The starting design is a 76-residue minibinder directed against bleomycin resistance protein.

Target sequence: MSQTVIPQLRMRHADTTLPFYVQGLGFVVDWEHRFEPGFPLFAQLTRDGQTIFLTEHSGDCEVGGAVYFIVEDVDALHRAFSAAGVPIEQPPHDTEWGSREMLLRDPDGNRLRFATDAS

Starting design: MKRLEIEEEHEGKRYRVILEEEDGKVEIKAFLGDGEDTVDIAIINKNSPNVEFNFALYFPFFFYLELIYLERVDNQ

Structure prediction before any mutation:
Amino acid sequence: MSQTVIPQLRMRHADTTLPFYVQGLGFVVDWEHRFEPGFPLFAQLTRDGQTIFLTEHSGDCEVGGAVYFIVEDVDALHRAFSAAGVPIEQPPHDTEWGSREMLLRDPDGNRLRFATDAS
Amino acid sequence: MKRLEIEEEHEGKRYRVILEEEDGKVEIKAFLGDGEDTVDIAIINKNSPNVEFNFALYFPFFFYLELIYLERVDNQ
Repeated sequence: MSQTVIPQLRMRHADTTLPFYVQGLGFVVDWEHRFEPGFPLFAQLTRDGQTIFLTEHSGDCEVGGAVYFIVEDVDALHRAFSAAGVPIEQPPHDTEWGSREMLLRDPDGNRLRFATDAS
Repeated sequence: MKRLEIEEEHEGKRYRVILEEEDGKVEIKAFLGDGEDTVDIAIINKNSPNVEFNFALYFPFFFYLELIYLERVDNQ
């Protein structure tokens, strides 16, 4: 099943944010674009078949966005992210509605939830 | 390094496009006419299965040309 809606998050400085996603969370930068050297960067990143946009353009969106990732094993992700030194705001925990969720924030304060559906 | 310079016309404007490939990534720079400043810069990860999915939505003219050409170069 291909993804047809792509979440877009704001990054203030790609030099800080992209390493967090790539080296910390295991995303791959598929492509990046700017109109001229020194202009704001726009990038597409994918991890495990799940794709997002990250933009330095202030007109695209504001910081403080949120994305909810459904993943196969959030406990395994927690171990991998912790081993890479990623700060975890809320470690995996069970919710009343049948998911197991982990919360973290990227360098710009965007909220990233990773969840395994218990059903 | 592989490097290609091409010239292309789009909507009545002439562009000079330089593609440089290294380590599975292609840097693409486009220049309008005889201009010395870039008007588009992209870096494409050739090894990503997702590049063709979304890049065309933003840069369909250049993306289409570069992908076709890169496939030709890789087959040489």

All structures and outcomes reported here come from a structural model, so they are plausible predictions that no experiment has confirmed.

The binder's fourth strand runs alongside a target strand, with binder D40, I41, I43 and N45 making backbone hydrogen bonds to target F35, R34, E32 and D30, respectively. Binder D40 also hydrogen-bonds to target H33. In the following loop, binder S48 bonds to target D30, and binder N50 to target Q44 and T46. The first helix and the loop after it bring binder F55, Y58 and F59 against an aromatic patch formed by target W31, H33 and F42.

Each variant is made from, and compared with, the best design so far, called the template.

## Variant 1: Y58H

Y58H leaves predicted binding about the same and is not kept. The tyrosine in the first helix rests against target W31 and F42, whereas histidine meets target F53. Exchanging aromatic neighbours may compensate for the smaller ring.

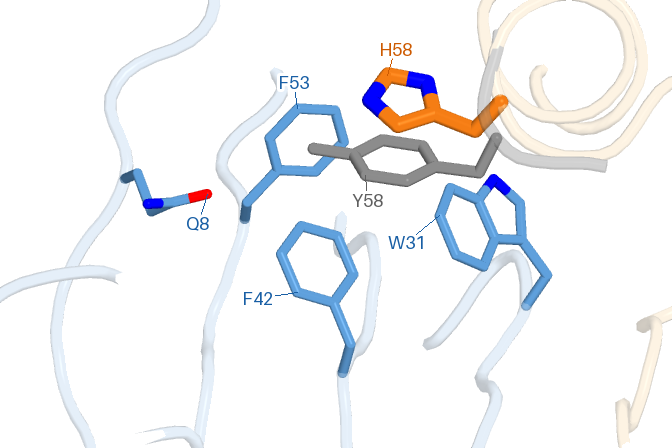
Y58H beside target Q8, W31, F42 and F53, with the old side chain in gray, the new one in orange and target residues in blue. Here and below, any dashes link polar atoms that lie close in one sampled model; some don't hold up in repeat predictions, and the text doesn't count them.

## Variant 2: F62L

F62L gives a far better predicted binder and becomes the template. The phenylalanine, in the second helix, has no stable contact with the target, and leucine only grazes target H33, while binder Y58 loses contact with target F42. These changes do not explain so large a gain.

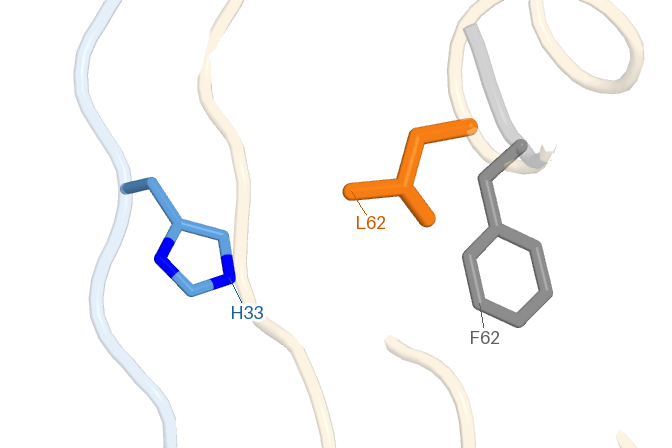
F62L with target H33.

## Variant 3: F53E

With F53E, the design is a better predicted binder, and the replacement is carried forward alongside F62L. In the binder's first helix, phenylalanine only brushes target Q3, whereas glutamate lies against target S2 and hydrogen-bonds to it. Binder Y58 also regains target F42. A polar side chain appears better suited to the target's polar N-terminal segment than a large ring with little to cover.

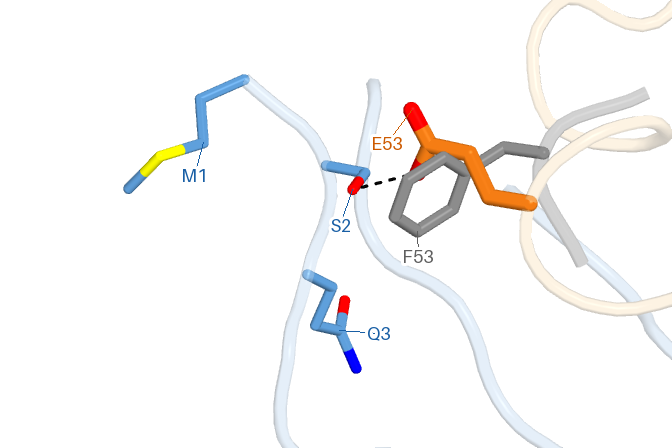
Binder F53E near target M1, S2 and Q3.

## Variant 4: N45V

N45V makes a far poorer predicted binder and is discarded. The asparagine in the fourth strand sits against target D30 and pairs with its backbone. With valine, the model cannot place the binder reliably, so the new contacts are unknown. A branched, nonpolar side chain may fit badly beside this acidic residue.

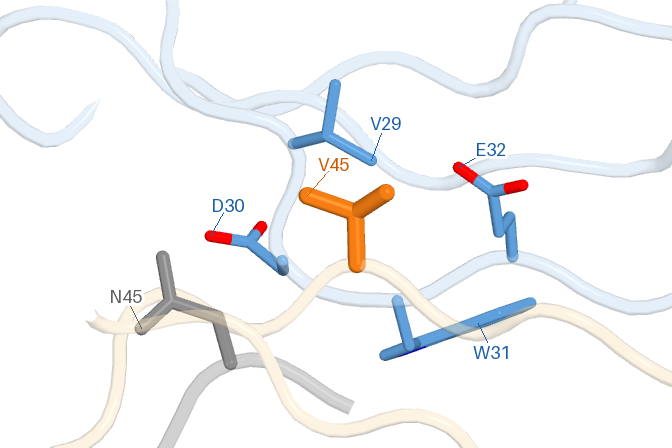
N45V, laid onto the template's pose, with target V29, D30, W31 and E32.

## Variant 5: S48T

Predicted binding is essentially unchanged by S48T, so the template stands. Threonine preserves this loop position's hydrogen bond to target D30, as its hydroxyl group allows, and adds contact with target V28. Binder N50 loses its hydrogen bond to target T46, and the gain and loss may offset each other.

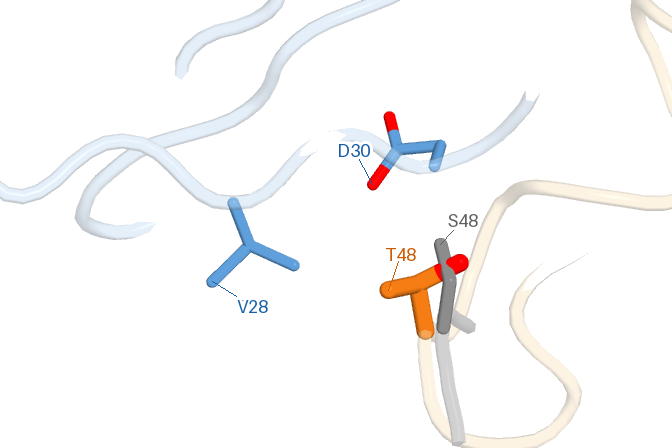
S48T next to target V28 and D30.

## Variant 6: V51M

V51M yields a comparable predicted binder and is not adopted. The loop valine makes only glancing contact with target D30 and W31. The longer methionine settles against target D30 and Q44, and its backbone hydrogen-bonds to target W31. The bond from binder N50 to target T46 is again lost, and the fuller contact brings no net benefit.

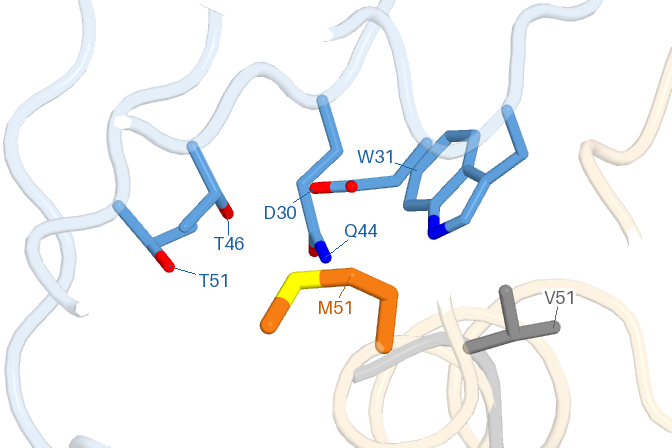
V51M among target D30, W31, Q44, T46 and T51.

## Variant 7: D40M

A far poorer predicted binder results from D40M, and aspartate stays. Methionine maintains the fourth strand's backbone pairing with target F35 but gives up both the hydrogen bond and the close contact with target H33. The likely cause is that the histidine loses a polar partner, a role methionine fills poorly.

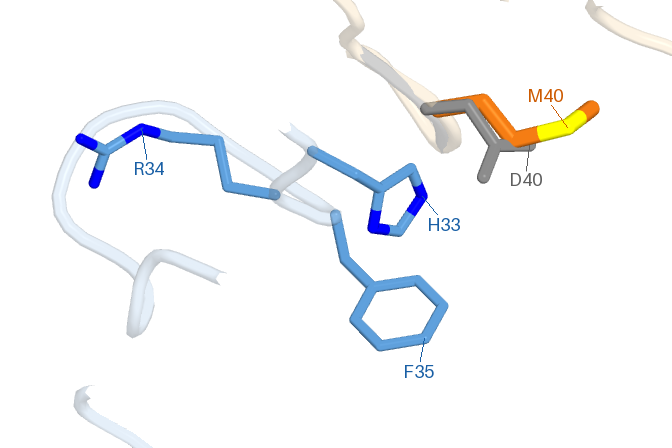
D40M with target H33, R34 and F35.

## Variant 8: N54L

The N54L variant is neither a better nor a poorer predicted binder and is set aside. In the first helix, asparagine hydrogen-bonds to target Q44 and touches target F53. Leucine cannot make that bond, but it stays against both residues and reaches target I6. Added nonpolar contact may make up for the missing polar one.

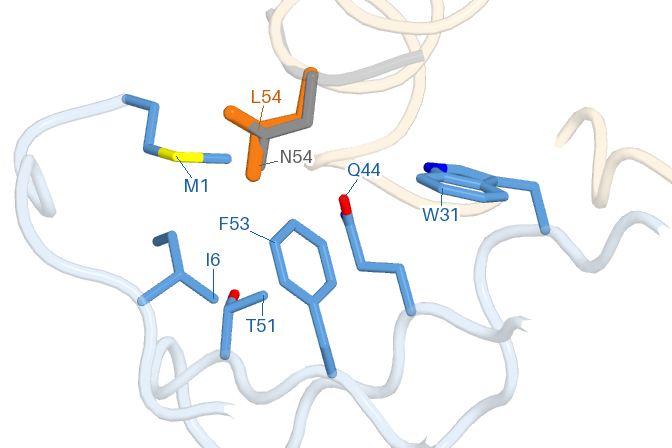
N54L amid target M1, I6, W31, Q44, T51 and F53.

## Variant 9: F59L

F59L produces a poorer predicted binder and is dropped. From the loop after the first helix, phenylalanine spans target W31, H33 and F42, while leucine reaches only H33. A broad ring seems necessary here to cover the aromatic patch, particularly W31.

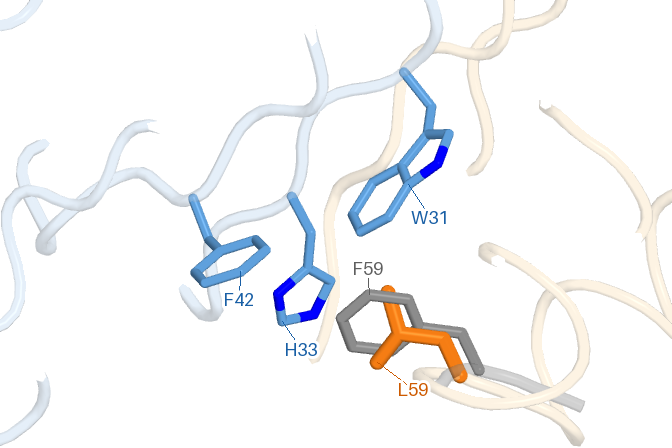
F59L facing target W31, H33 and F42.

## Variant 10: D37E

D37E has little effect on predicted binding and is not retained. The loop aspartate lies close to target E36, which is also negatively charged. Glutamate is long enough to touch E36, but it leaves the like charges side by side.

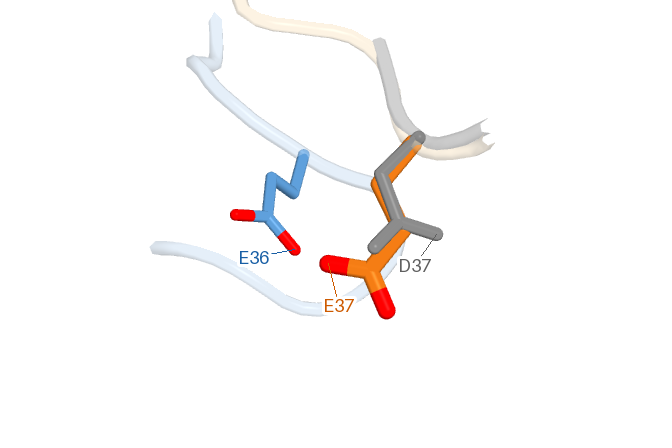
D37E beside target E36.

## Variant 11: I43T+Y58R+Y64A

Together, I43T+Y58R+Y64A give a predicted binder on a par with the template, and none is carried forward. Threonine, β-branched like isoleucine, keeps the fourth strand paired with and resting against target E32. Arginine at binder position 58 retains the tyrosine's contact with target F42 but not with target F53. Position 64, in the binder's second helix, makes no lasting target contact in either form. The individual effects cannot be separated.

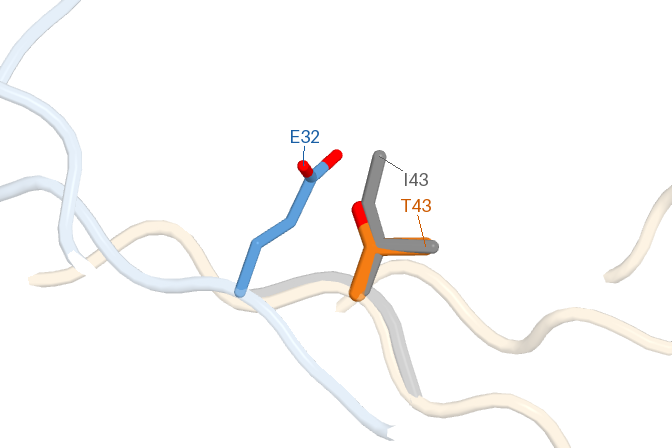
I43T with target E32.

## Variant 12: N54S

N54S gives an equivalent predicted binder, leaving the template as it is. Serine keeps the asparagine's hydrogen bond to target Q44 and both touches and bonds to target W31. However, the smaller side chain no longer fits closely against target Q44 and F53, which may cancel the gain.

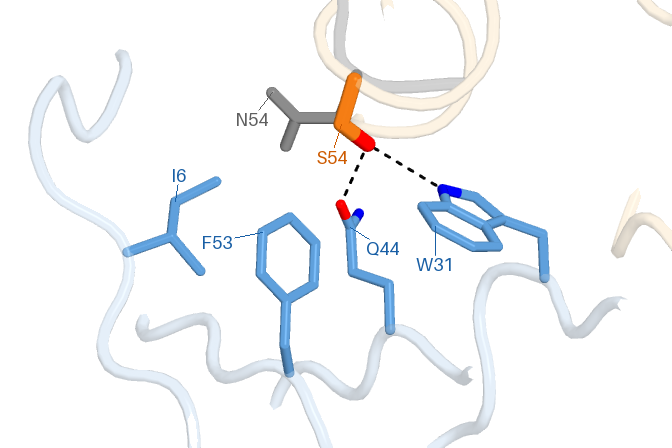
N54S near target I6, W31, Q44 and F53.

## Variant 13: D40H

Predicted binding holds steady with D40H, which is not taken up. Like aspartate, histidine hydrogen-bonds to target H33 and pairs with the backbone of target F35, although it now leans on F35 instead of H33. Set against D40M, this suggests that the hydrogen bond matters more than the negative charge.

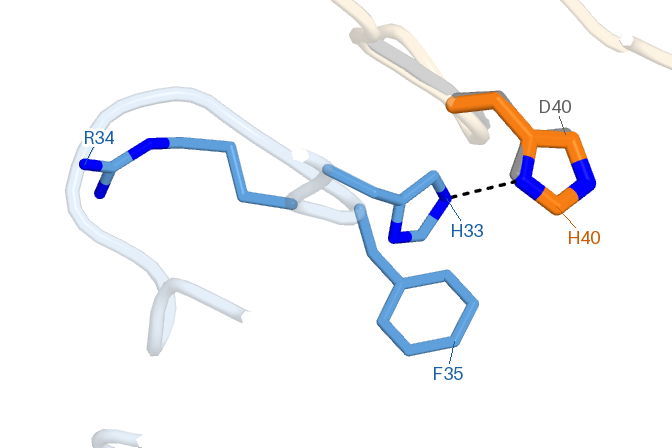
D40H alongside target H33, R34 and F35.

## Variant 14: F59Y

The F59Y variant matches the template as a predicted binder, and phenylalanine remains. Tyrosine still covers target W31 and H33, gaining a hydrogen bond to H33 while losing contact with target F42. Since leucine loses W31 as well and fares worse, a ring against W31 is probably the important feature.

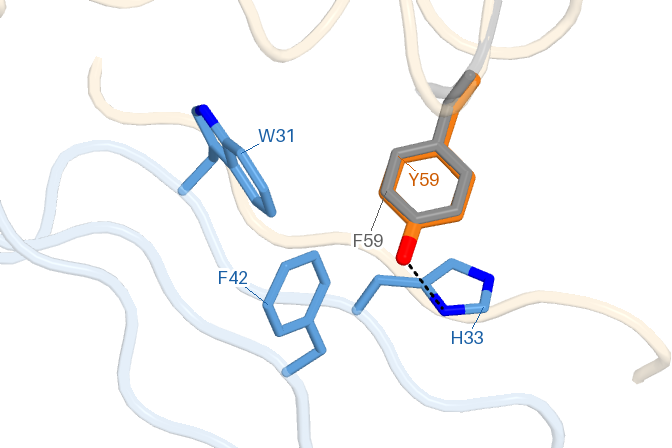
F59Y with target W31, H33 and F42.

## Variant 15: F55V

F55V turns the template into a far poorer predicted binder and is rejected. Both side chains contact target W31 from the first helix, but valine offers the indole much less surface. Binder D40 also loses its close fit with target H33, and binder Y58 its contact with target F42. The phenylalanine may therefore brace the surrounding interface as well as cover W31.

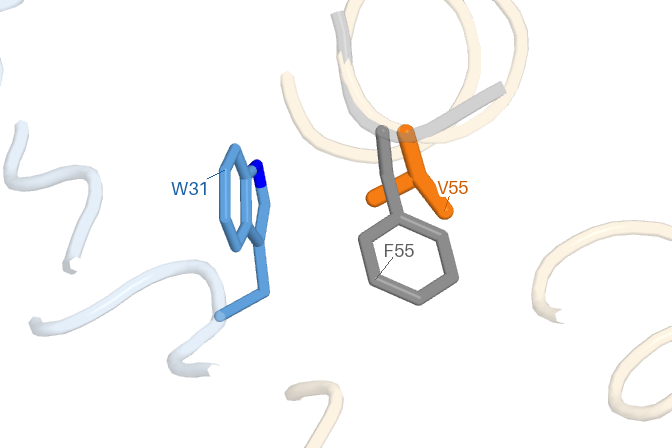
F55V next to target W31.

## Variant 16: E20K

E20K makes no appreciable difference to predicted binding and is not kept. Neither glutamate nor lysine, on the binder's second strand, is in stable contact with the target, which probably explains why the charge reversal is tolerated.

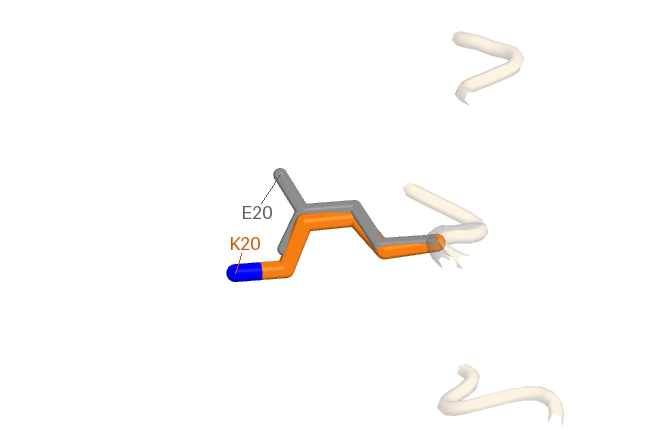
E20K, with no target residue close enough to be drawn.

## Variant 17: D37R+V39T+N54T

D37R+V39T+N54T is a better predicted binder, and all three replacements enter the template. Arginine forms a salt bridge with target E36, where aspartate presents a like charge. Binder T39, in the fourth strand, only skims target F35, as valine does. Binder T54 keeps the asparagine's interactions with target Q44 and F53 while adding contact and a hydrogen bond with target W31. Nearby, binder E53 shifts from target S2 to the backbone of target M1. The salt bridge and the fit of T54 are both plausible contributors, but no variant isolates either.

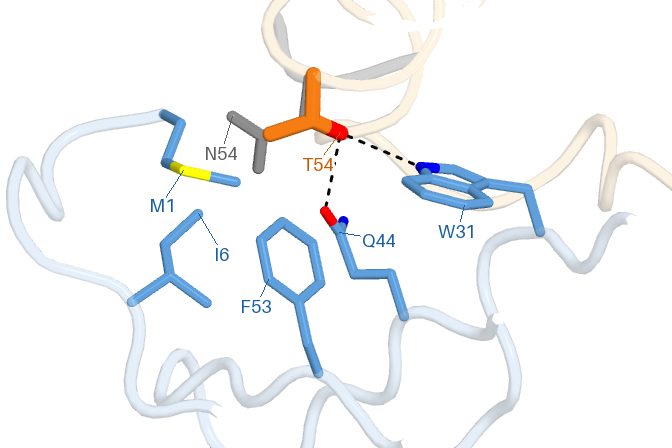
N54T among target M1, I6, W31, Q44 and F53.

## The resulting design

The best design overall carries D37R+V39T+F53E+N54T+F62L. It is a far better predicted binder than the starting design, and its interface is modelled with confidence.

Final design: MKRLEIEEEHEGKRYRVILEEEDGKVEIKAFLGDGERTTDIAIINKNSPNVEETFALYFPFLFYLELIYLERVDNQ

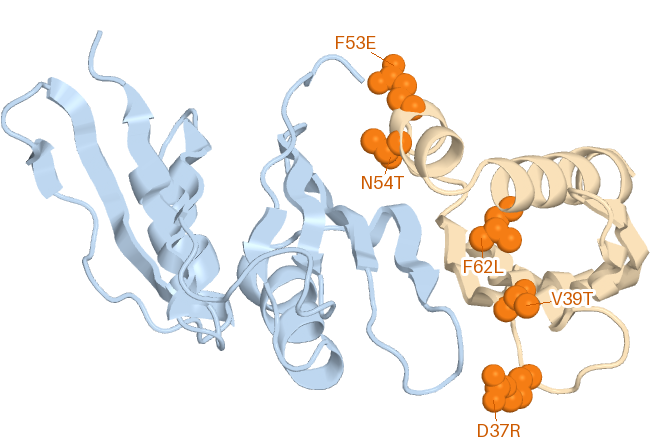
The whole final complex, with the target in pale blue, the binder in pale orange and the side chains that differ from the start as orange spheres.

The predictions favor a binder that pairs a strand, through positions 40, 41, 43 and 45, with the target backbone from D30 to F35, and that sets aromatic rings against target W31. Binder position 40 needs a hydrogen-bonding partner for target H33, such as aspartate or histidine. Among the side chains tried in the binder, asparagine is preferred at 45, phenylalanine at 55, and phenylalanine or tyrosine at 59, while 48, 51, 54 and 58 are more tolerant.

Around this core, the predictions favor glutamate at binder position 53, facing the target's N-terminus, and leucine at 62, for reasons the contacts leave open. Binder R37, opposite target E36, and T54, between target W31 and Q44, are supported only as a set with T39. The replacements to avoid are those that put a nonpolar side chain at binder position 40 or 45, or a smaller aliphatic one in place of the ring at 55 or 59.